Our target today is a TonB C-terminal domain-containing protein from a Verrucomicrobiota bacterium, and our binder is a nanobody. Everything I describe, poses and outcomes alike, is what a structure prediction model expects, not something measured, and real binding may differ. Residues are numbered sequentially along each chain as shown.

Here is the target: MSGNITNRGISSVNALGTPLGRYEKILKDSIGSRWYSYVDQKRDLISIGTLQLRFDVDRSGRVKNLKITENTSNESFANICVQSVLESQLPPIPDDLANTLPTEGLEIEGMNFIIYPN

And here is the nanobody we start from: QVQLQESGGGLVQAGDSLRLSCTTSGSTFSFIAIGWFRQAPGEEREFGASISSDGSTKYADSVKGRFTISRDNAKNTVYLQMNSLKAEDTAVYYCAANYGVASSNERDYDYWGQGTQVTVSS

Co-folded model of the target and the binder:
């Protein structure tokens, strides 16, 4: 069983050249670190499929308004994905990005968690 | 990061009722699902009841109709109302938490209380 996490809307052009792209990489890496660990630990409980989350990140790095918008896997997979996001210790949004964001912070419109067949 | 404290256990007679409480701290209760599990001496821990963050519930067949799980979001507390108690309900009762999704599988819960003893005598 193998898996991946993808963010909706990231350009194929050098994403690390922008404050948004750098912060989204930090998000993905932080959440992914926990997610892969849980996937390895609980492999026998989860099924193949895709789960999509939307959430906001405020200026302090706190996750808000989290919602599952699609899930083709099982309940155990949903727990792993939500837990990985809520337990991630995200850094504060850097000032150069935060100054361009609305009051609610950065919206993550669709983060996909995917388990493939081997 | 989620801390759980059970209360309400004790010694009761068969046929009695008892209400267990599970109070949470540390994390946002609005994302928390709570499961109640129990373990009798020499037995494997078994599922009793669970409640999702949105209030949806699940029950083991052995307790359905006798136990009711509920939540009070203002008090960060989940209750297990146990009616018509039987000797076979004697166990240590644990509350357990995960983020958002009620489950009957104990492996879906990563945060556990220390347990409260319930003893039902004839």

In the starting model, the nanobody leans on the target mostly through its third loop, CDR3. There, binder Y99 packs on target Q83, L86 and E87, while Y111 hydrogen-bonds to E87. R107 pairs its charge with target D44, packs on L45 and makes a backbone hydrogen bond to K42. D110 forms a salt bridge with K42 and a hydrogen bond to Q83, and D108 reaches S76. N98 and V101 lie against N79 and E75. From the other loops, F31 in CDR1 rests on L86, and K58 in CDR2 pairs with E75. Each trial changes the best design so far, which I call the baseline.

The first trial makes one substitution in CDR3, R107S. With R107S, the binder likely ranks below the baseline, so the baseline stands. The arginine has a salt bridge with target D44, contact with L45 and a backbone hydrogen bond to K42. With serine, the model no longer places the loop with confidence. A likely reason is that serine is short and uncharged, so it cannot replace the charge pairing with D44.

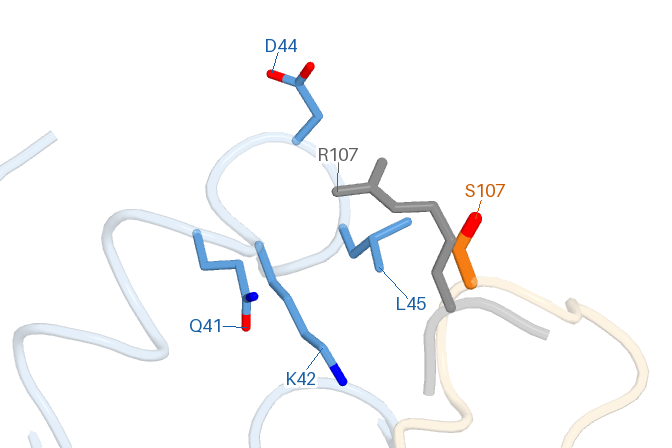
R107S in close-up, with the old side chain in gray, the new one in orange and target residues Q41, K42, D44 and L45 in blue. Each close-up shows one of several predicted models, with close polar atoms joined by dashes; the discussion ignores those that don't recur across predictions.

Next comes G100N, near the middle of CDR3. Modeling suggests that, upon G100N, the binder gains affinity for the target, and the substitution is carried forward. Glycine has no steady contact here. Asparagine hydrogen-bonds to target N79 and packs on it, probably because its polar amide suits another amide. Nearby, Y99 also gains hydrogen bonds to N79, through its backbone, and to E87, while F31 now reaches L66. D108 gives up its packing on S76.

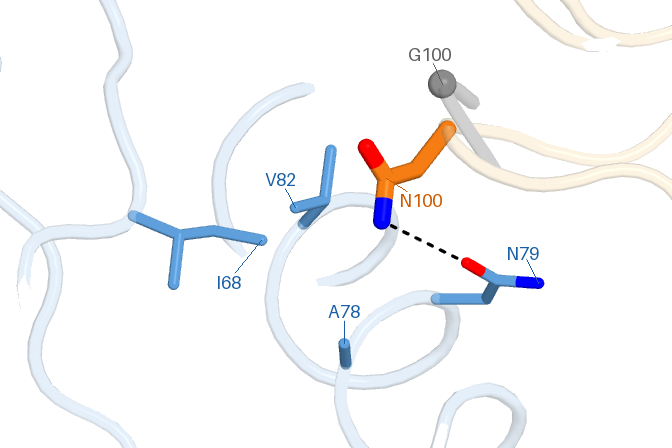
G100N in close-up, with target residues I68, A78, N79 and V82.

The next trial pairs two substitutions, F31Y in CDR1 and D110W late in CDR3. Examined for binding to the target, the F31Y + D110W variant is predicted to be a gain over the baseline, and both are kept. Y31 still packs on target L66 and L86 and adds a hydrogen bond to the backbone of L66. W110 gives up the salt bridge with K42, but keeps a hydrogen bond to Q83 and packs across Y38, Q41, K42 and Q83. The broad aromatic surface may repay the lost charge pair, though the two changes came together and neither can claim the credit.

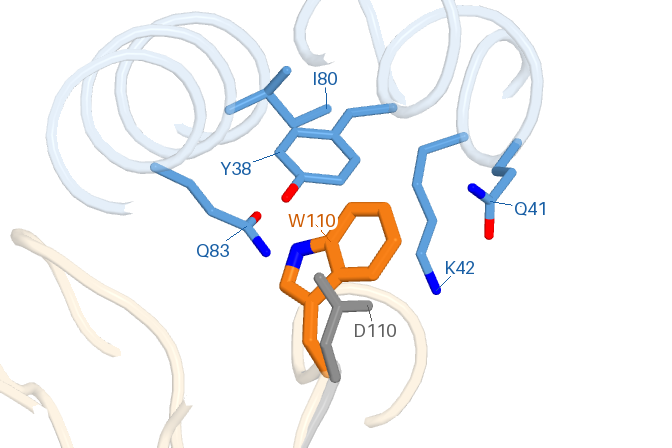
D110W in close-up, with target residues Y38, Q41, K42, I80 and Q83.

Now two neighbors in CDR3 change at once, Y99G + V101H. With this pair, the binder likely ranks far below the baseline, which is unchanged. Y99 had been packing on target Q83, L86 and E87, with hydrogen bonds to E87 and, from its backbone, to N79. V101 had packed on E75 and made its own backbone hydrogen bond to N79. Neither new residue is placed reliably. Glycine has no side chain to fill tyrosine's place, which may well contribute, but the trial cannot divide the blame.

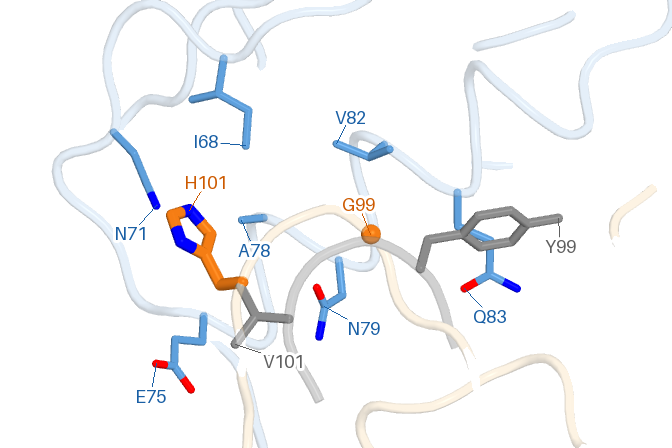
Y99G + V101H in close-up, with target residues I68, N71, E75, A78, N79, V82 and Q83.

At the far end of CDR3, the next substitution is Y111H. Modeling suggests that, upon Y111H, the binder loses much of its affinity for the target, and we stay with the baseline. The tyrosine hydrogen-bonds to target E87 and packs against it. The histidine variant has no dependable pose, so we cannot read new contacts from it. Perhaps the smaller ring, lacking tyrosine's hydroxyl, does not make up for what E87 loses.

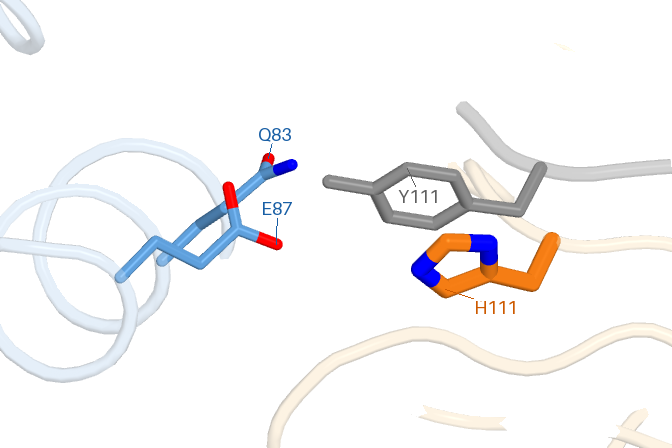
Y111H in close-up, with target residues Q83 and E87.

Back to position 99, this time with another aromatic residue, Y99W. Binding to the target is again the question, and the prediction for Y99W is a large loss relative to the baseline. It is not adopted. Tyrosine's contacts with target Q83, L86, E87 and N79 give way to an uncertain placement. Tryptophan is aromatic too, so aromatic character alone does not seem to be enough here; its larger size and missing hydroxyl are plausible problems.

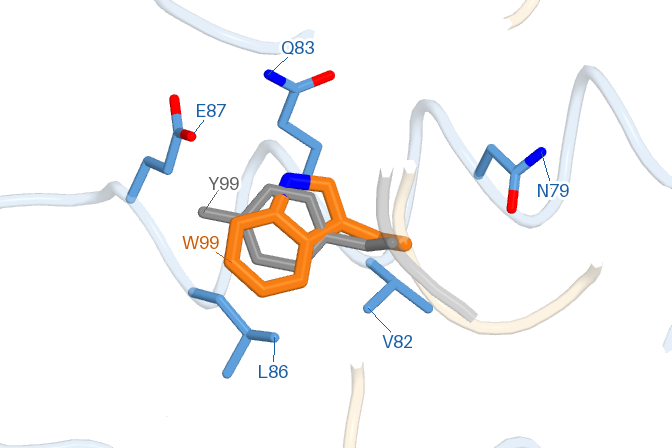
Y99W in close-up, with target residues N79, V82, Q83, L86 and E87.

The asparagine brought in at position 100 is now changed to its acidic counterpart, N100D. With N100D, the binder likely ranks far below the baseline, and N100 remains. The two side chains are nearly the same size, but aspartate swaps a neutral amide for a negative charge. That may be what spoils the partnership with target N79, since the model offers no trustworthy pose for the variant.

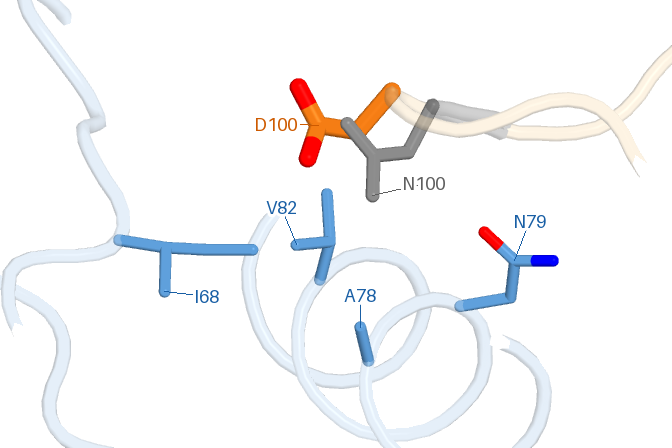
N100D in close-up, with target residues I68, A78, N79 and V82.

Position 99 returns with a long, positively charged side chain, Y99R. Modeling suggests that, upon Y99R, the binder loses affinity for the target, and by a wide margin. The baseline keeps its tyrosine. One might hope for arginine to pair with target E87, but no such contact can be read from a pose this uncertain. Arginine also lacks the aromatic ring that packs over Q83, L86 and E87, a likely part of the cost.

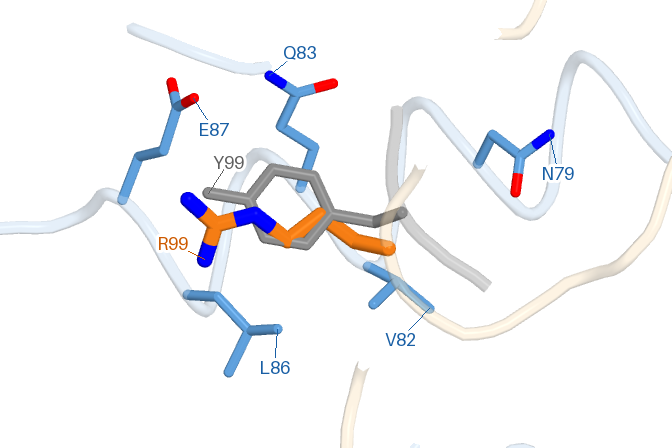
Y99R in close-up, with target residues N79, V82, Q83, L86 and E87.

The opposite charge follows at the same place, Y99E. Put to the same binding test, the Y99E variant is predicted to show a large loss relative to the baseline, which again carries on unaltered. The interface is not confidently modeled. Here the chemistry looks unfavorable from the outset: glutamate would bring a negative charge towards target E87, which is also negative, and it would remove the ring.

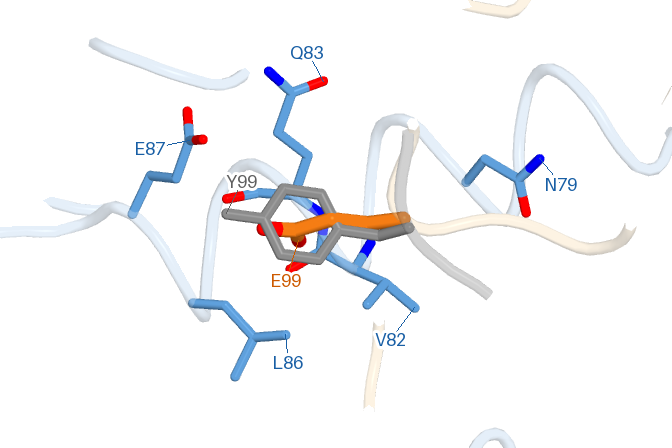
Y99E laid onto the earlier design's pose, with target residues N79, V82, Q83, L86 and E87.

Two CDR3 positions seen before now change together, R107L + Y111H. With both in place, the binder likely ranks far below the baseline, and neither is retained. Leucine could still offer a greasy surface to target L45, but it cannot form a salt bridge with D44. Meanwhile Y111H, already predicted to be very costly alone, puts the E87 contact at risk. So this trial says little about leucine by itself, and the model gives no firm pose to help.

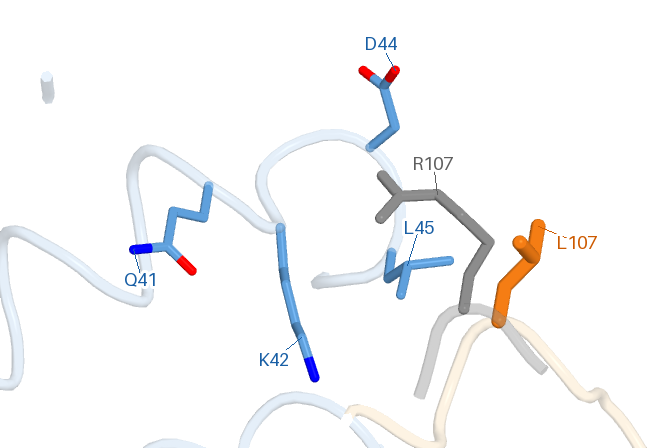
R107L in close-up, with target residues Q41, K42, D44 and L45.

The next pair spans two loops, Y31F + Y99R. Modeling suggests that, upon Y31F + Y99R, the binder loses a great deal of affinity for the target; the baseline holds. Phenylalanine lacks the hydroxyl that lets Y31 hydrogen-bond to the backbone of target L66. But Y99R alone already had a similarly poor prediction, so the effect of Y31F stays hidden, and neither residue is confidently placed.

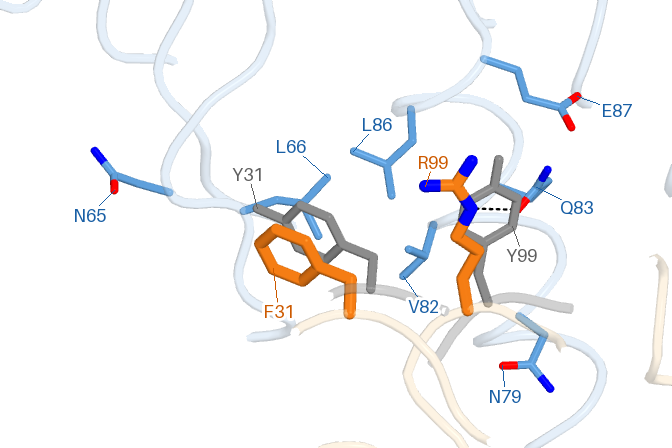
Y31F + Y99R in close-up, with target residues N65, L66, N79, V82, Q83, L86 and E87.

Now a single change beside the asparagine, V101M. For binding to the target, the V101M variant is predicted to be a gain over the baseline, and methionine is carried forward. The contacts do not explain why. Both side chains pack on target E75, and both residues make a backbone hydrogen bond to N79. The only listed difference is a loss: the backbone of Y99 no longer hydrogen-bonds to N79.

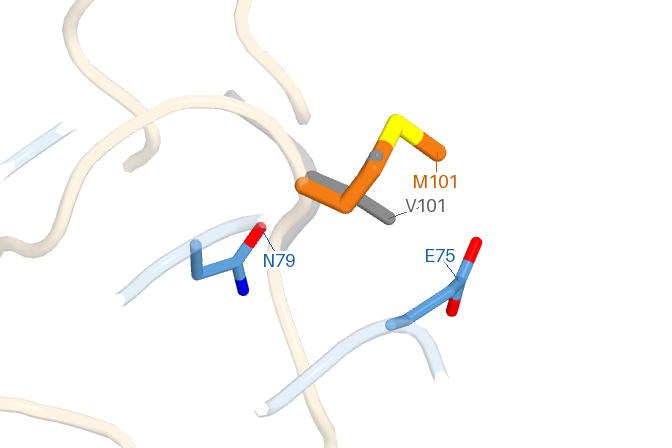
V101M in close-up, with target residues E75 and N79.

In CDR1, the next substitution is Y31H. With Y31H, the binder likely ranks far below the baseline, so Y31 stays. This time some contact is visible: histidine still packs on target L86, but it loses both the packing on L66 and the hydrogen bond to that residue's backbone. Histidine is smaller and more polar than tyrosine, which probably suits the leucines less well.

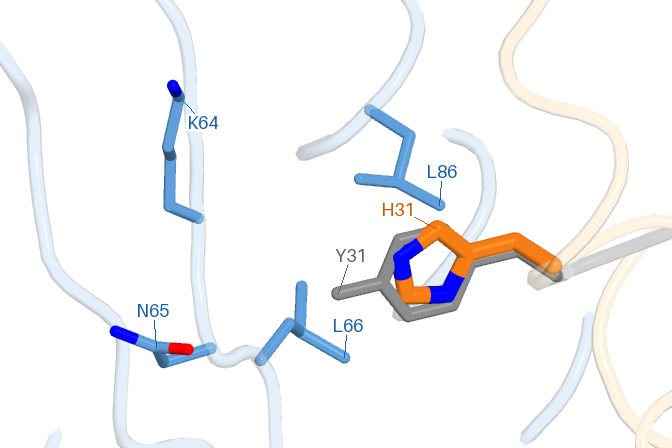
Y31H in close-up, with target residues K64, N65, L66 and L86.

N100D comes back, now tested beside M101 instead of V101. Modeling suggests that, upon N100D, the binder again loses affinity for the target, by a large amount. The baseline keeps N100, which both hydrogen-bonds to target N79 and packs on it. The aspartate variant again lacks a settled pose. With either neighbor, then, the added negative charge appears unwelcome.

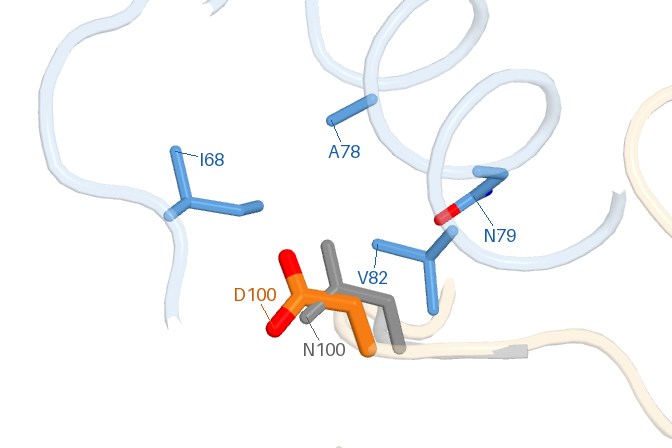
N100D in close-up beside M101, with target residues I68, A78, N79 and V82.

Two substitutions come next, M101L + W110P. On binding to the target, the M101L + W110P variant is predicted to be a large loss relative to the baseline, and both are dropped. L101 keeps methionine's contacts with target E75 and N79. P110, however, only grazes K42 and Q83, where tryptophan had covered Y38 and Q41 as well. K58 regains its salt bridge with E75, while N100 loses packing on N79 and R107 its backbone bond to K42. The small, non-aromatic proline is the likelier culprit, but the pair was never separated.

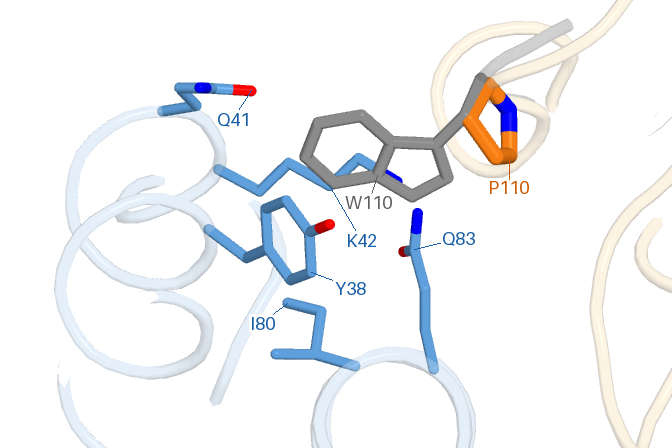
W110P in close-up, with target residues Y38, Q41, K42, I80 and Q83.

At the start of this contact stretch, we try N98V. With N98V, the binder likely ranks above the baseline, and valine becomes part of it. The asparagine only just meets target N79, whereas valine packs on it. A plausible reading is that a compact, nonpolar side chain makes better use of this spot.

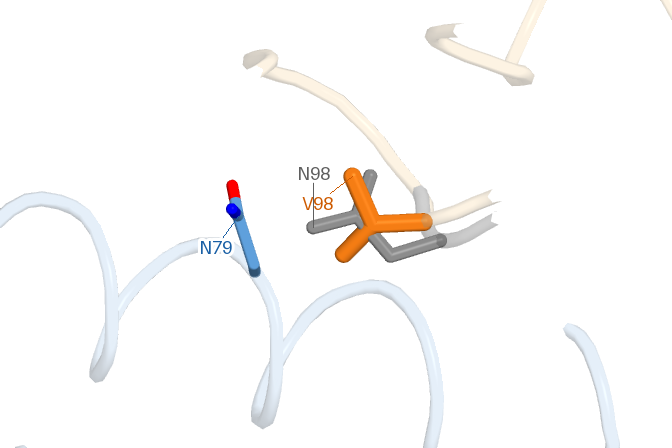
N98V in close-up, with target residue N79.

Position 99 is tested with a small aliphatic residue, Y99V. Modeling suggests that, upon Y99V, the binder loses affinity for the target, and heavily; Y99 remains. Valine touches target V82 and Q83, but it no longer packs on L86 and E87 or hydrogen-bonds to E87. It is probably too small, and it has no polar group to offer. The hydrogen bond from Y31 to the backbone of L66 disappears too.

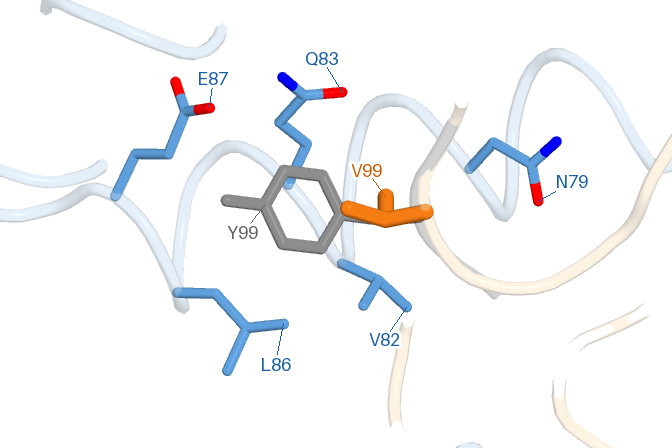
Y99V in close-up, with target residues N79, V82, Q83, L86 and E87.

Then come M101S + W110D together. Judged on binding to the target, the M101S + W110D variant is predicted to be a large loss relative to the baseline, so neither is taken up. S101 keeps the backbone hydrogen bond to target N79 but loses the packing on E75. D110 restores the salt bridge with K42 yet gives up the broad contact with Y38, Q41 and Q83. One charge pair does not seem to compensate for the two lost surfaces, though we cannot say which matters more.

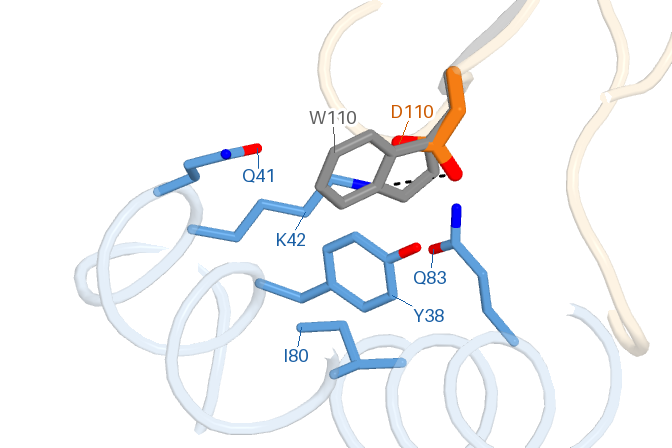
W110D in close-up, with target residues Y38, Q41, K42, I80 and Q83.

That leaves the N98V design as the overall best, predicted to bind far better than the starting nanobody and modeled with a confident interface. It carries F31Y, N98V, G100N, V101M and D110W: QVQLQESGGGLVQAGDSLRLSCTTSGSTFSYIAIGWFRQAPGEEREFGASISSDGSTKYADSVKGRFTISRDNAKNTVYLQMNSLKAEDTAVYYCAAVYNMASSNERDYWYWGQGTQVTVSS

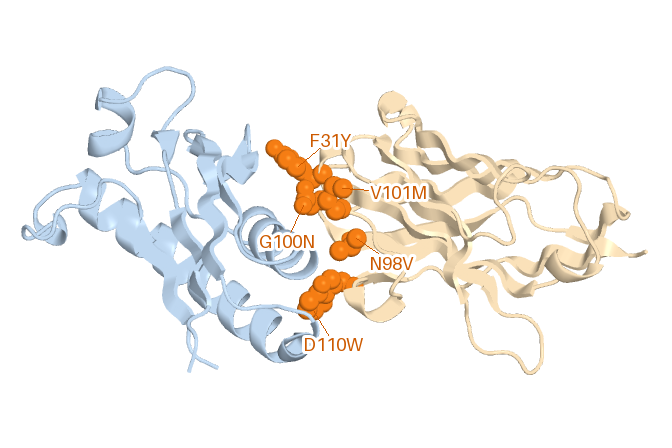
The whole final complex, with the target in pale blue, the binder in pale orange and the side chains that differ from the start as orange spheres.

So what does this target want from a binder? The predictions favor a CDR3 that carries most of the interface, helped by a tyrosine at 31. Position 99 is the strictest: tyrosine packs on target Q83, L86 and E87 and hydrogen-bonds to E87, and every replacement tried, whether large, small or charged, is predicted to do far worse. Keep tyrosine at 111 for E87 as well, and avoid histidine there.

Against N79, use a neutral, polar asparagine at 100, not aspartate, and a small nonpolar valine at 98. Methionine is favored over valine at 101, for reasons the contacts don't show; the other choices there were tested only in pairs. At 107, keep arginine for D44, even though it also sits near the like charge of K42. At 110, a broad aromatic tryptophan looks best over Y38, Q41, K42 and Q83, with the caution that it was always changed alongside another residue. At 31, tyrosine suits L66 and L86 and histidine does not, while its edge over phenylalanine was never tested alone.